Designing a minibinder for shikimate kinase

The binder covers a surface of shikimate kinase from Desulfobacterales that is built from several short helices and the loops between them, with hydrophobic patches lying among charged side chains. Every structure here is computed, and every change in binding reflects a prediction model's judgment of the interface, with nothing measured.

The target sequence is MNIFLIGYRCTGKTSVGKALAGKLTRPFIDADEELVKKNRVTISDMVAEHGWEFFREKERAVIKSLCSLENHVIATGGGAVLNPDNVKDMKETGLVIWLKASAETIHSRIIQDIKTLEQRPALTHKNLMEEIKETLELRNPLYQYAADFAIDTDLSDTDEICNRIKERL

The 81-residue starting binder is GEISEELRKKIKKKADEIRKKAVKKFKKNKGERAKDVEEKAFDEFKDFLNKNSDSEEVKKYFENFKKSIKLLMKLLIIILS

All replacements are in the binder. Each mutant is made from, and compared with, the working design, meaning the best one so far.

1. The binder's Leu71 rests on target Pro121, Ile78 on target Arg9, and Ile79 on target Leu128 and Glu131. Is changing leucine 71 to tyrosine, isoleucine 78 to tyrosine and isoleucine 79 to leucine bad news for binding? No, predicted binding rises, and this becomes the working design. Tyr71 also reaches target Leu117, while Leu79 keeps the old contacts. Tyr78 adds packing on target Ile110 and hydrogen bonds to Arg9 and Asp113. A ring tipped with a hydroxyl plausibly suits this partly oily, partly charged spot, though no replacement can be credited alone.

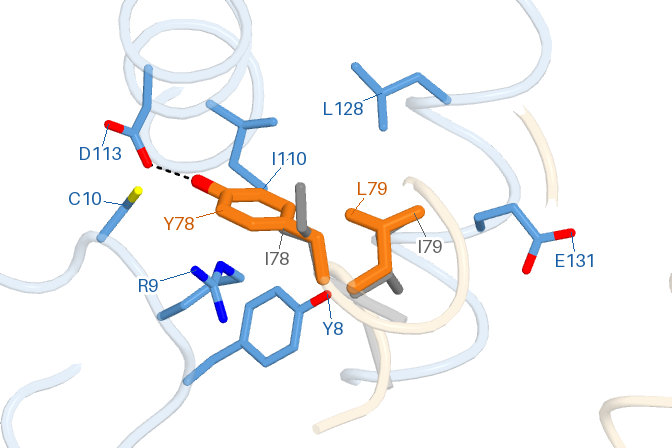
Isoleucine 78 to tyrosine and isoleucine 79 to leucine near target Arg9, Asp113 and Leu128, with old side chains gray, new ones orange and target residues blue. These views use one predicted model apiece and draw its polar contacts as dashes; the text follows the consensus of the predictions, so the two can differ.

2. The binder's Arg33 lies against target Glu49 and His50, Lys67 grazes target Gln119, and Leu79 packs on target Leu128 and Glu131. Could arginine 33 to histidine, lysine 67 to arginine and leucine 79 to glutamine cost the binder some grip? Yes, the predicted grip loosens sharply, and the mutant is dropped. No reliable pose emerges, so there are no new contacts to read. A polar amide beside Leu128 is one possible cause.

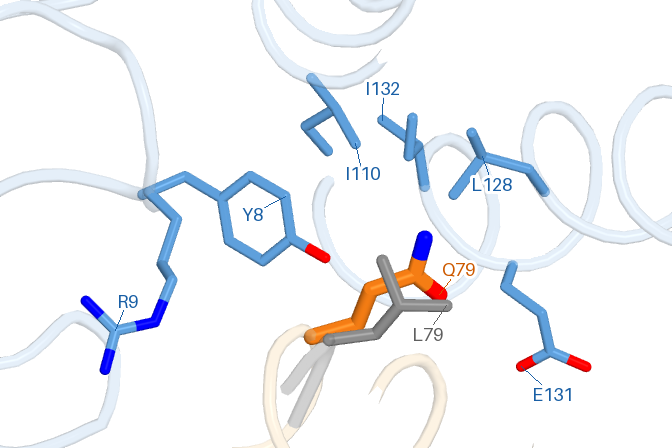
Leucine 79 to glutamine, with target Tyr8, Leu128 and Glu131.

3. Is complex formation favored or disfavored by arginine 33 to proline alone, in the binder loop touching target Glu49 and His50? Favored, the model predicts, and the proline is carried forward. It keeps both contacts, and new backbone hydrogen bonds join binder Ala34 to target Val47 and binder Lys35 to target Ala48, although binder Ile77 leaves Ala48. Proline restricts the backbone and may hold the loop in a shape suited to this pairing.

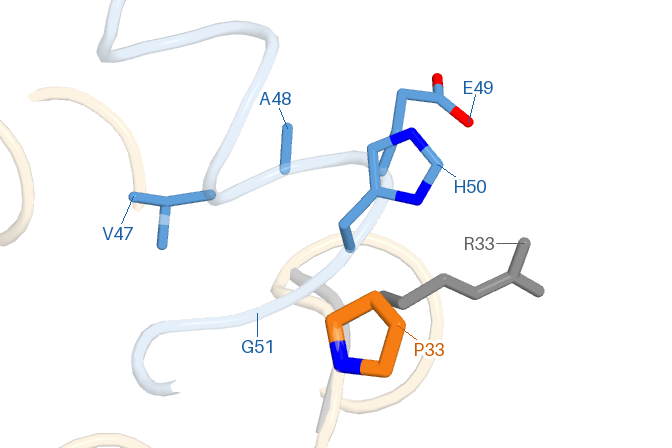
Arginine 33 to proline, with target Val47, Ala48, Glu49 and His50.

4. The binder's Arg19 has no steady partner, Lys30 packs on and pairs backbones with target Trp52 and Glu53, and Ile77 sits on target Ile43, Ser44, Val47 and Trp52. Would a mutant with arginine 19 to tyrosine, lysine 30 to phenylalanine and isoleucine 77 to leucine lose grip? Yes, its computed grip is far weaker, and it is set aside. Tyr19 only brushes target Thr124, Phe30 retains just the packing on Glu53, and Leu77 loses Ile43 and Trp52. Binder Ser81 also parts from target Phe55 and Gly79. The likely cause is a poorer fit all around Trp52.

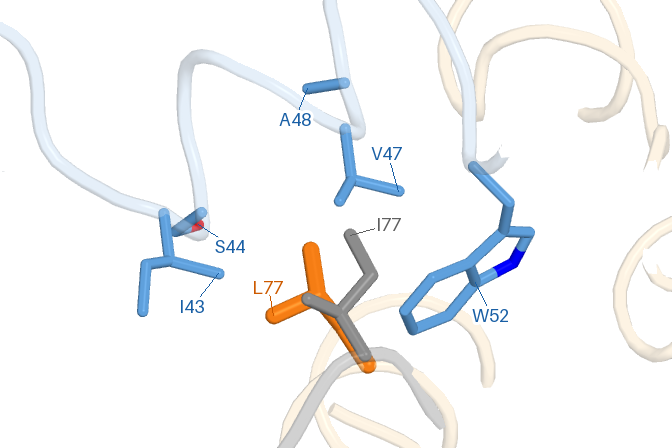
Isoleucine 77 to leucine, with target Ile43, Ser44, Val47 and Trp52.

5. The binder's Ser68 lacks a steady contact, Ile77 covers the target's Val47 patch, and Leu79 packs on target Leu128 while its backbone bonds to Tyr8. In which direction do serine 68 to alanine, isoleucine 77 to phenylalanine and leucine 79 to asparagine push binding? Steeply downward in the prediction, so none is kept. Ala68 stays free, and Phe77 touches the same residues as before. Asn79 hydrogen-bonds to target Tyr8, Thr135 and the Glu131 backbone but leaves Leu128, and binder Lys30 loses its backbone pairing. The new polar bonds apparently cannot offset these losses.

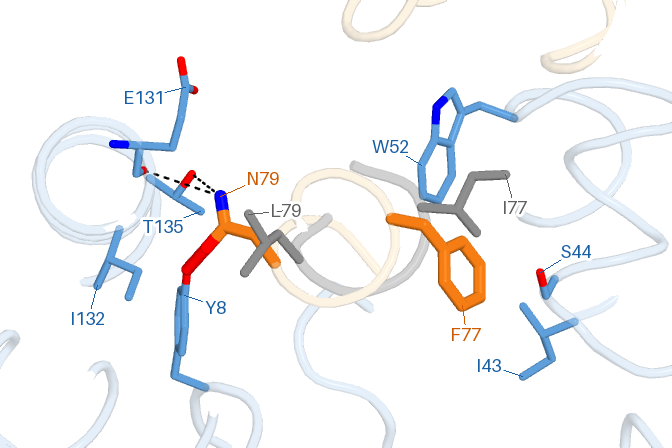
Isoleucine 77 to phenylalanine and leucine 79 to asparagine, with target Trp52, Tyr8 and Thr135.

6. The binder's Ala34 nestles against target Ala48 and bonds to the backbone of Val47 and Ala48. Is alanine 34 to glutamate bad news for binding? Yes, modelled binding suffers, and alanine stays. Glu34 keeps those contacts, but binder Lys30 slips off target Trp52 and binder Leu80 off target Thr135. The contacts do not settle why, though a larger, acidic side chain may sit poorly so near target Glu49.

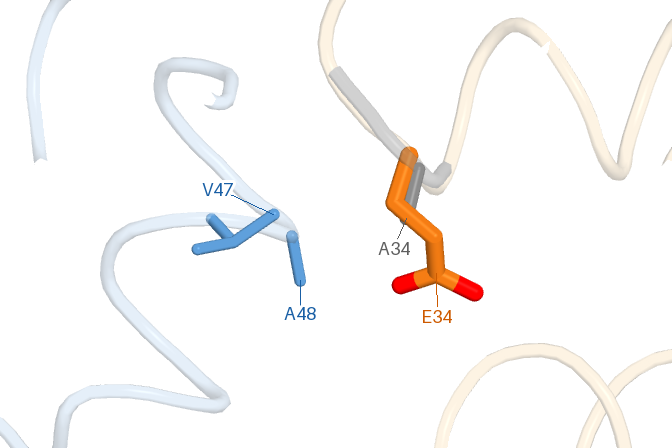
Alanine 34 to glutamate, with target Val47 and Ala48.

7. The binder's Arg19 is unengaged, Tyr71 rests on target Arg120 and Pro121, and Tyr78 hydrogen-bonds to target Arg9 and Asp113. Could arginine 19 to tyrosine, tyrosine 71 to leucine and tyrosine 78 to tryptophan cost some grip? Yes, the grip is predicted to loosen, and the working design stands. Tyr19 skims target Leu123 and Asn127, and Leu71 shifts to Gln119. Trp78 adds packing on target Cys10 but forfeits both side-chain hydrogen bonds, so the missing hydroxyl may be part of the cost.

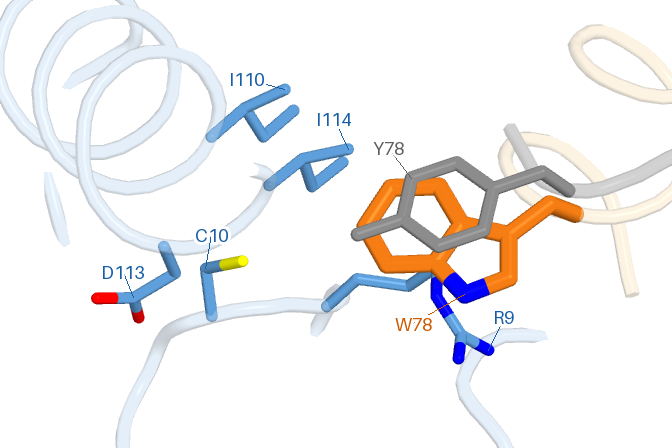
Tyrosine 78 to tryptophan, with target Arg9, Cys10, Ile110 and Asp113.

8. Is complex formation favored or disfavored by lysine 14 to arginine, at a first-helix position with no steady target contact? Neither, as predicted binding is about the same, and the mutant is not adopted. Arg14 finds no partner either, as one might expect when a positive charge replaces another away from the interface.

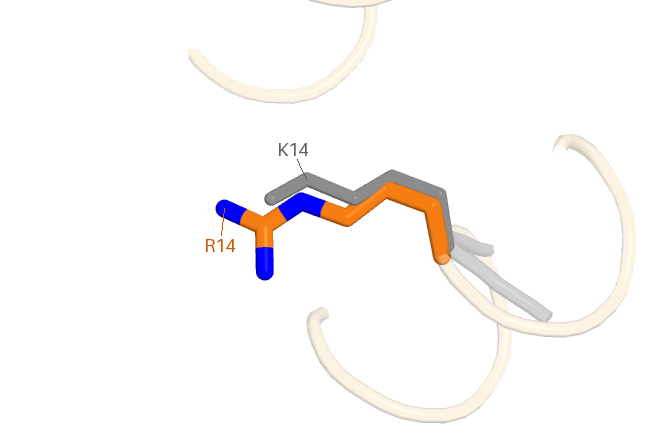
Lysine 14 to arginine, with no target residue near enough to draw.

9. The binder's Phe26 packs on target Val47 and Trp52, Leu76 lightly touches target Trp52 and Glu131, and Ile77 spans target Ile43, Ser44, Val47 and Trp52. Would phenylalanine 26 to leucine, leucine 76 to arginine and isoleucine 77 to leucine weaken the grip? Yes, greatly in the model, and the mutant is discarded. Leu26 trades its packing for a backbone hydrogen bond to Trp52, and Leu77 loses Ile43. Arg76 forms a salt bridge to Glu131, but binder Lys27 loses its own, and binder Lys30 leaves Trp52. The salt bridge thus seems merely to change hands while the hydrophobic packing thins.

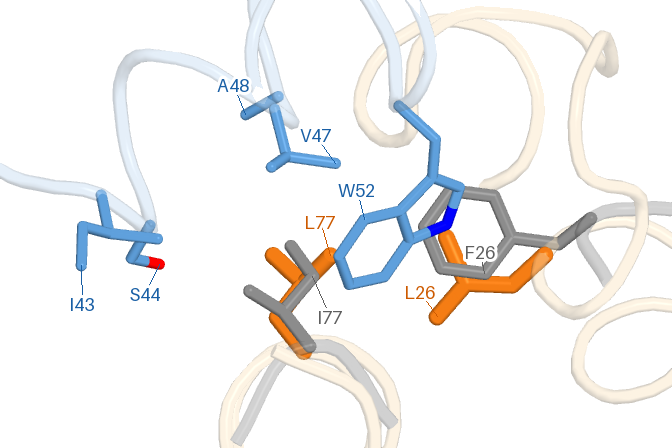
Phenylalanine 26 to leucine and isoleucine 77 to leucine, with target Ile43, Val47 and Trp52.

10. In which direction does lysine 30 to proline push binding, given that this binder residue packs on target Trp52 and Glu53 and bonds to their backbone? Nowhere, for predicted binding stays roughly level, and lysine remains. Pro30 gives up the packing but keeps the backbone bonds, which suggests that the main chain matters more here than the side chain.

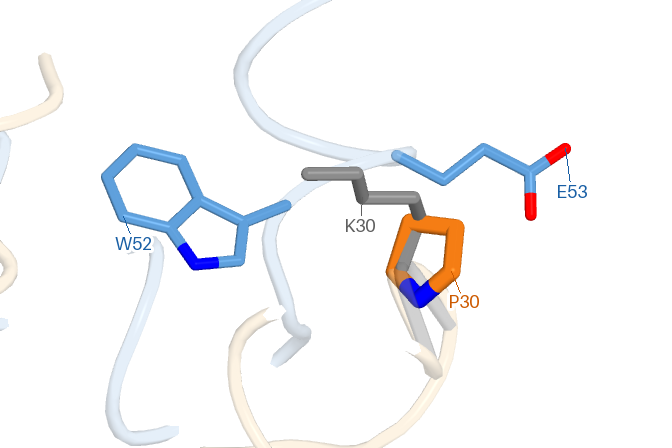
Lysine 30 to proline, with target Trp52 and Glu53.

11. The binder's Arg19 has no lasting contact, Lys27 forms salt bridges with target Glu131 and Glu134, and Gly31 hovers by target His50, Gly51 and Glu53. Are arginine 19 to leucine, lysine 27 to serine and glycine 31 to glutamate bad news? Yes, computed binding suffers badly, and all are left behind. Leu19 stays unengaged, Ser27 loses both salt bridges, and Glu31 presses its negative charge against Glu53. Lost attraction and added repulsion on an acidic surface probably both contribute.

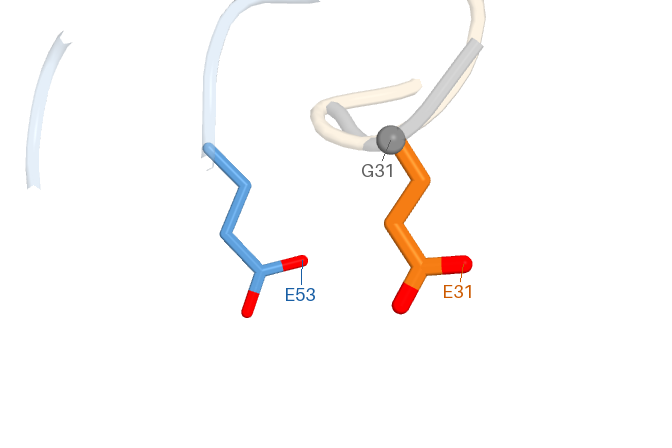
Glycine 31 to glutamate, with target Glu53.

12. The binder's Ala34 sits on target Ala48, Leu72 has no steady partner, and Leu79 meets target Tyr8, Leu128 and Glu131. Could alanine 34 to valine, leucine 72 to alanine and leucine 79 to isoleucine cost some grip? Yes, a great deal by prediction, so the working design is unchanged. Ile79 keeps the same contacts, and Ala72 makes none. Val34 packs on target Val47 but loses the backbone bond to it, while binder Pro33 leaves target His50 and binder Ile77 leaves target Ile43. The branched valine may crowd the loop, though the contacts only partly explain so large a drop.

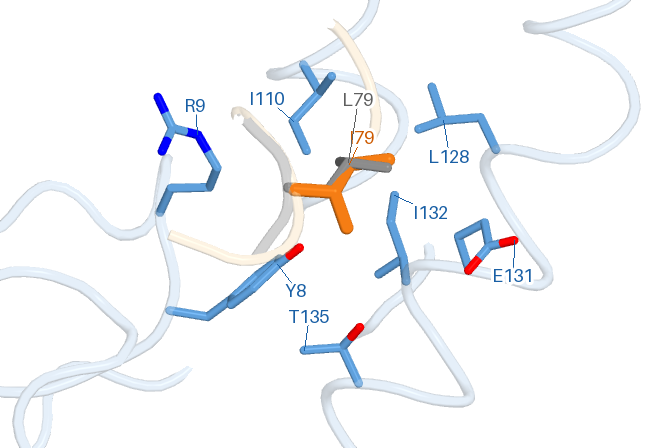
Leucine 79 to isoleucine, with target Tyr8, Leu128 and Glu131.

13. The binder's Tyr71 lies on target Arg120 and Pro121, Leu76 grazes target Trp52 and Glu131, and Leu79 packs on target Leu128 and Glu131. Is complex formation favored or disfavored by tyrosine 71 to leucine, leucine 76 to asparagine and leucine 79 to asparagine? Disfavored in the calculation, and the mutant is not kept. Leu71 holds only Pro121, Asn76 remains marginal, and Asn79 retains just its backbone bond to target Tyr8. Lost hydrophobic packing is the likely reason.

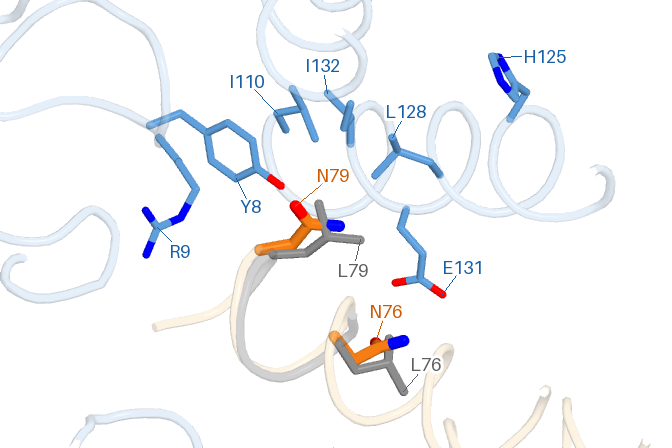
Leucine 76 to asparagine and leucine 79 to asparagine, with target Tyr8, Leu128 and Glu131.

14. The binder's Lys14 is clear of the target, Phe26 packs on target Val47 and Trp52, and Gly31 skirts target His50, Gly51 and Glu53. Would a mutant with lysine 14 to arginine, phenylalanine 26 to leucine and glycine 31 to serine lose grip? No, its predicted grip tightens, and it becomes the working design. Leu26 both packs on Trp52 and bonds to it through the backbone, and binder Ala34 shifts its packing from target Ala48 to Val47. Ser31 stays peripheral, and Arg14, neutral on its own earlier, still has no partner. The loop may seat better, but Leu26 also appears in the much weaker ninth mutant, so any benefit seems to depend on its surroundings.

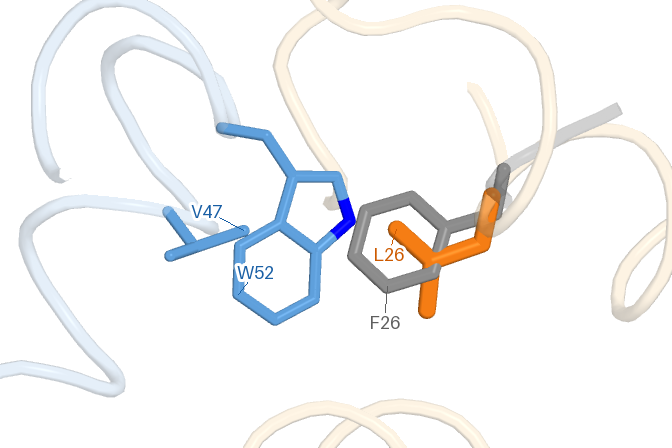
Phenylalanine 26 to leucine, with target Val47 and Trp52.

15. The binder's Lys30 and Leu80 both pack on target Trp52, and Leu79 on target Leu128. In which direction do lysine 30 to alanine, leucine 79 to lysine and leucine 80 to phenylalanine push binding? Far downward, the model predicts, and the mutant is rejected. Ala30 keeps its backbone bonds, and Phe80 has the same partners as leucine. Lys79 gains hydrogen bonds to target Thr135 and the Glu131 backbone, but lies among Tyr8, Leu128 and Ile132. Placing a charge in such hydrophobic company may cost more than those bonds repay.

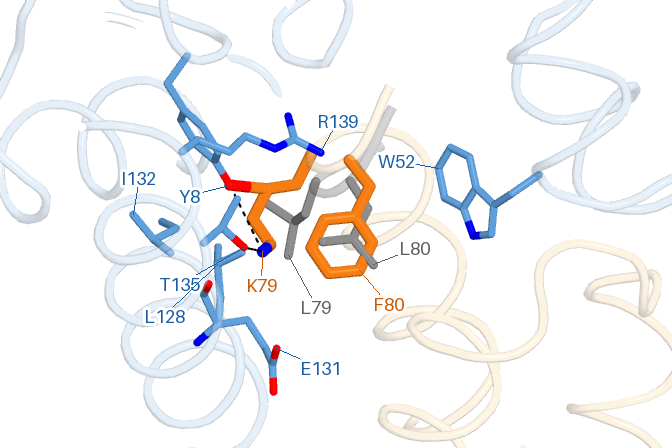
Leucine 79 to lysine and leucine 80 to phenylalanine, with target Tyr8, Trp52, Leu128 and Ile132.

The best design overall is the fourteenth mutant, which has a confidently modelled interface and is predicted to bind far better than the start. It carries Arg14, Leu26, Ser31, Pro33, Tyr71, Tyr78 and Leu79.

Its sequence is GEISEELRKKIKKRADEIRKKAVKKLKKNKSEPAKDVEEKAFDEFKDFLNKNSDSEEVKKYFENFKKSIKYLMKLLIYLLS

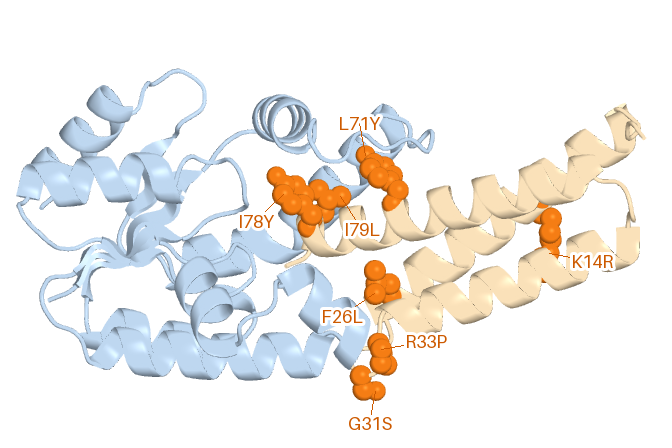
The whole final complex, with the target pale blue, the binder pale orange and side chains that differ from the start shown as orange spheres.

What does this target want from a binder? At the end of the binder's last helix, the predictions favor isoleucine at 77 against target Ile43, Val47 and Trp52, tyrosine at 78 reaching target Ile110 and Asp113, and leucine at 79 on target Leu128. Binder Leu80 and Ser81 pack on target Trp52 and bond through their backbone to Arg56, while binder Tyr71 covers target Pro121.

Around the binder's loop, the predictions favor backbone pairing with target Val47, Ala48, Trp52 and Glu53, with proline at 33 and a small alanine at 34. They also favor binder Leu26 on Trp52, in company with Ser31, and binder Lys27 facing target Glu131 and Glu134. They disfavor glutamate at binder positions 31 and 34, polar or charged side chains at 79, and leucine or phenylalanine at 77. Of these preferences, only the gain from proline at 33 and the loss from glutamate at 34 come from single replacements, so the rest are less certain.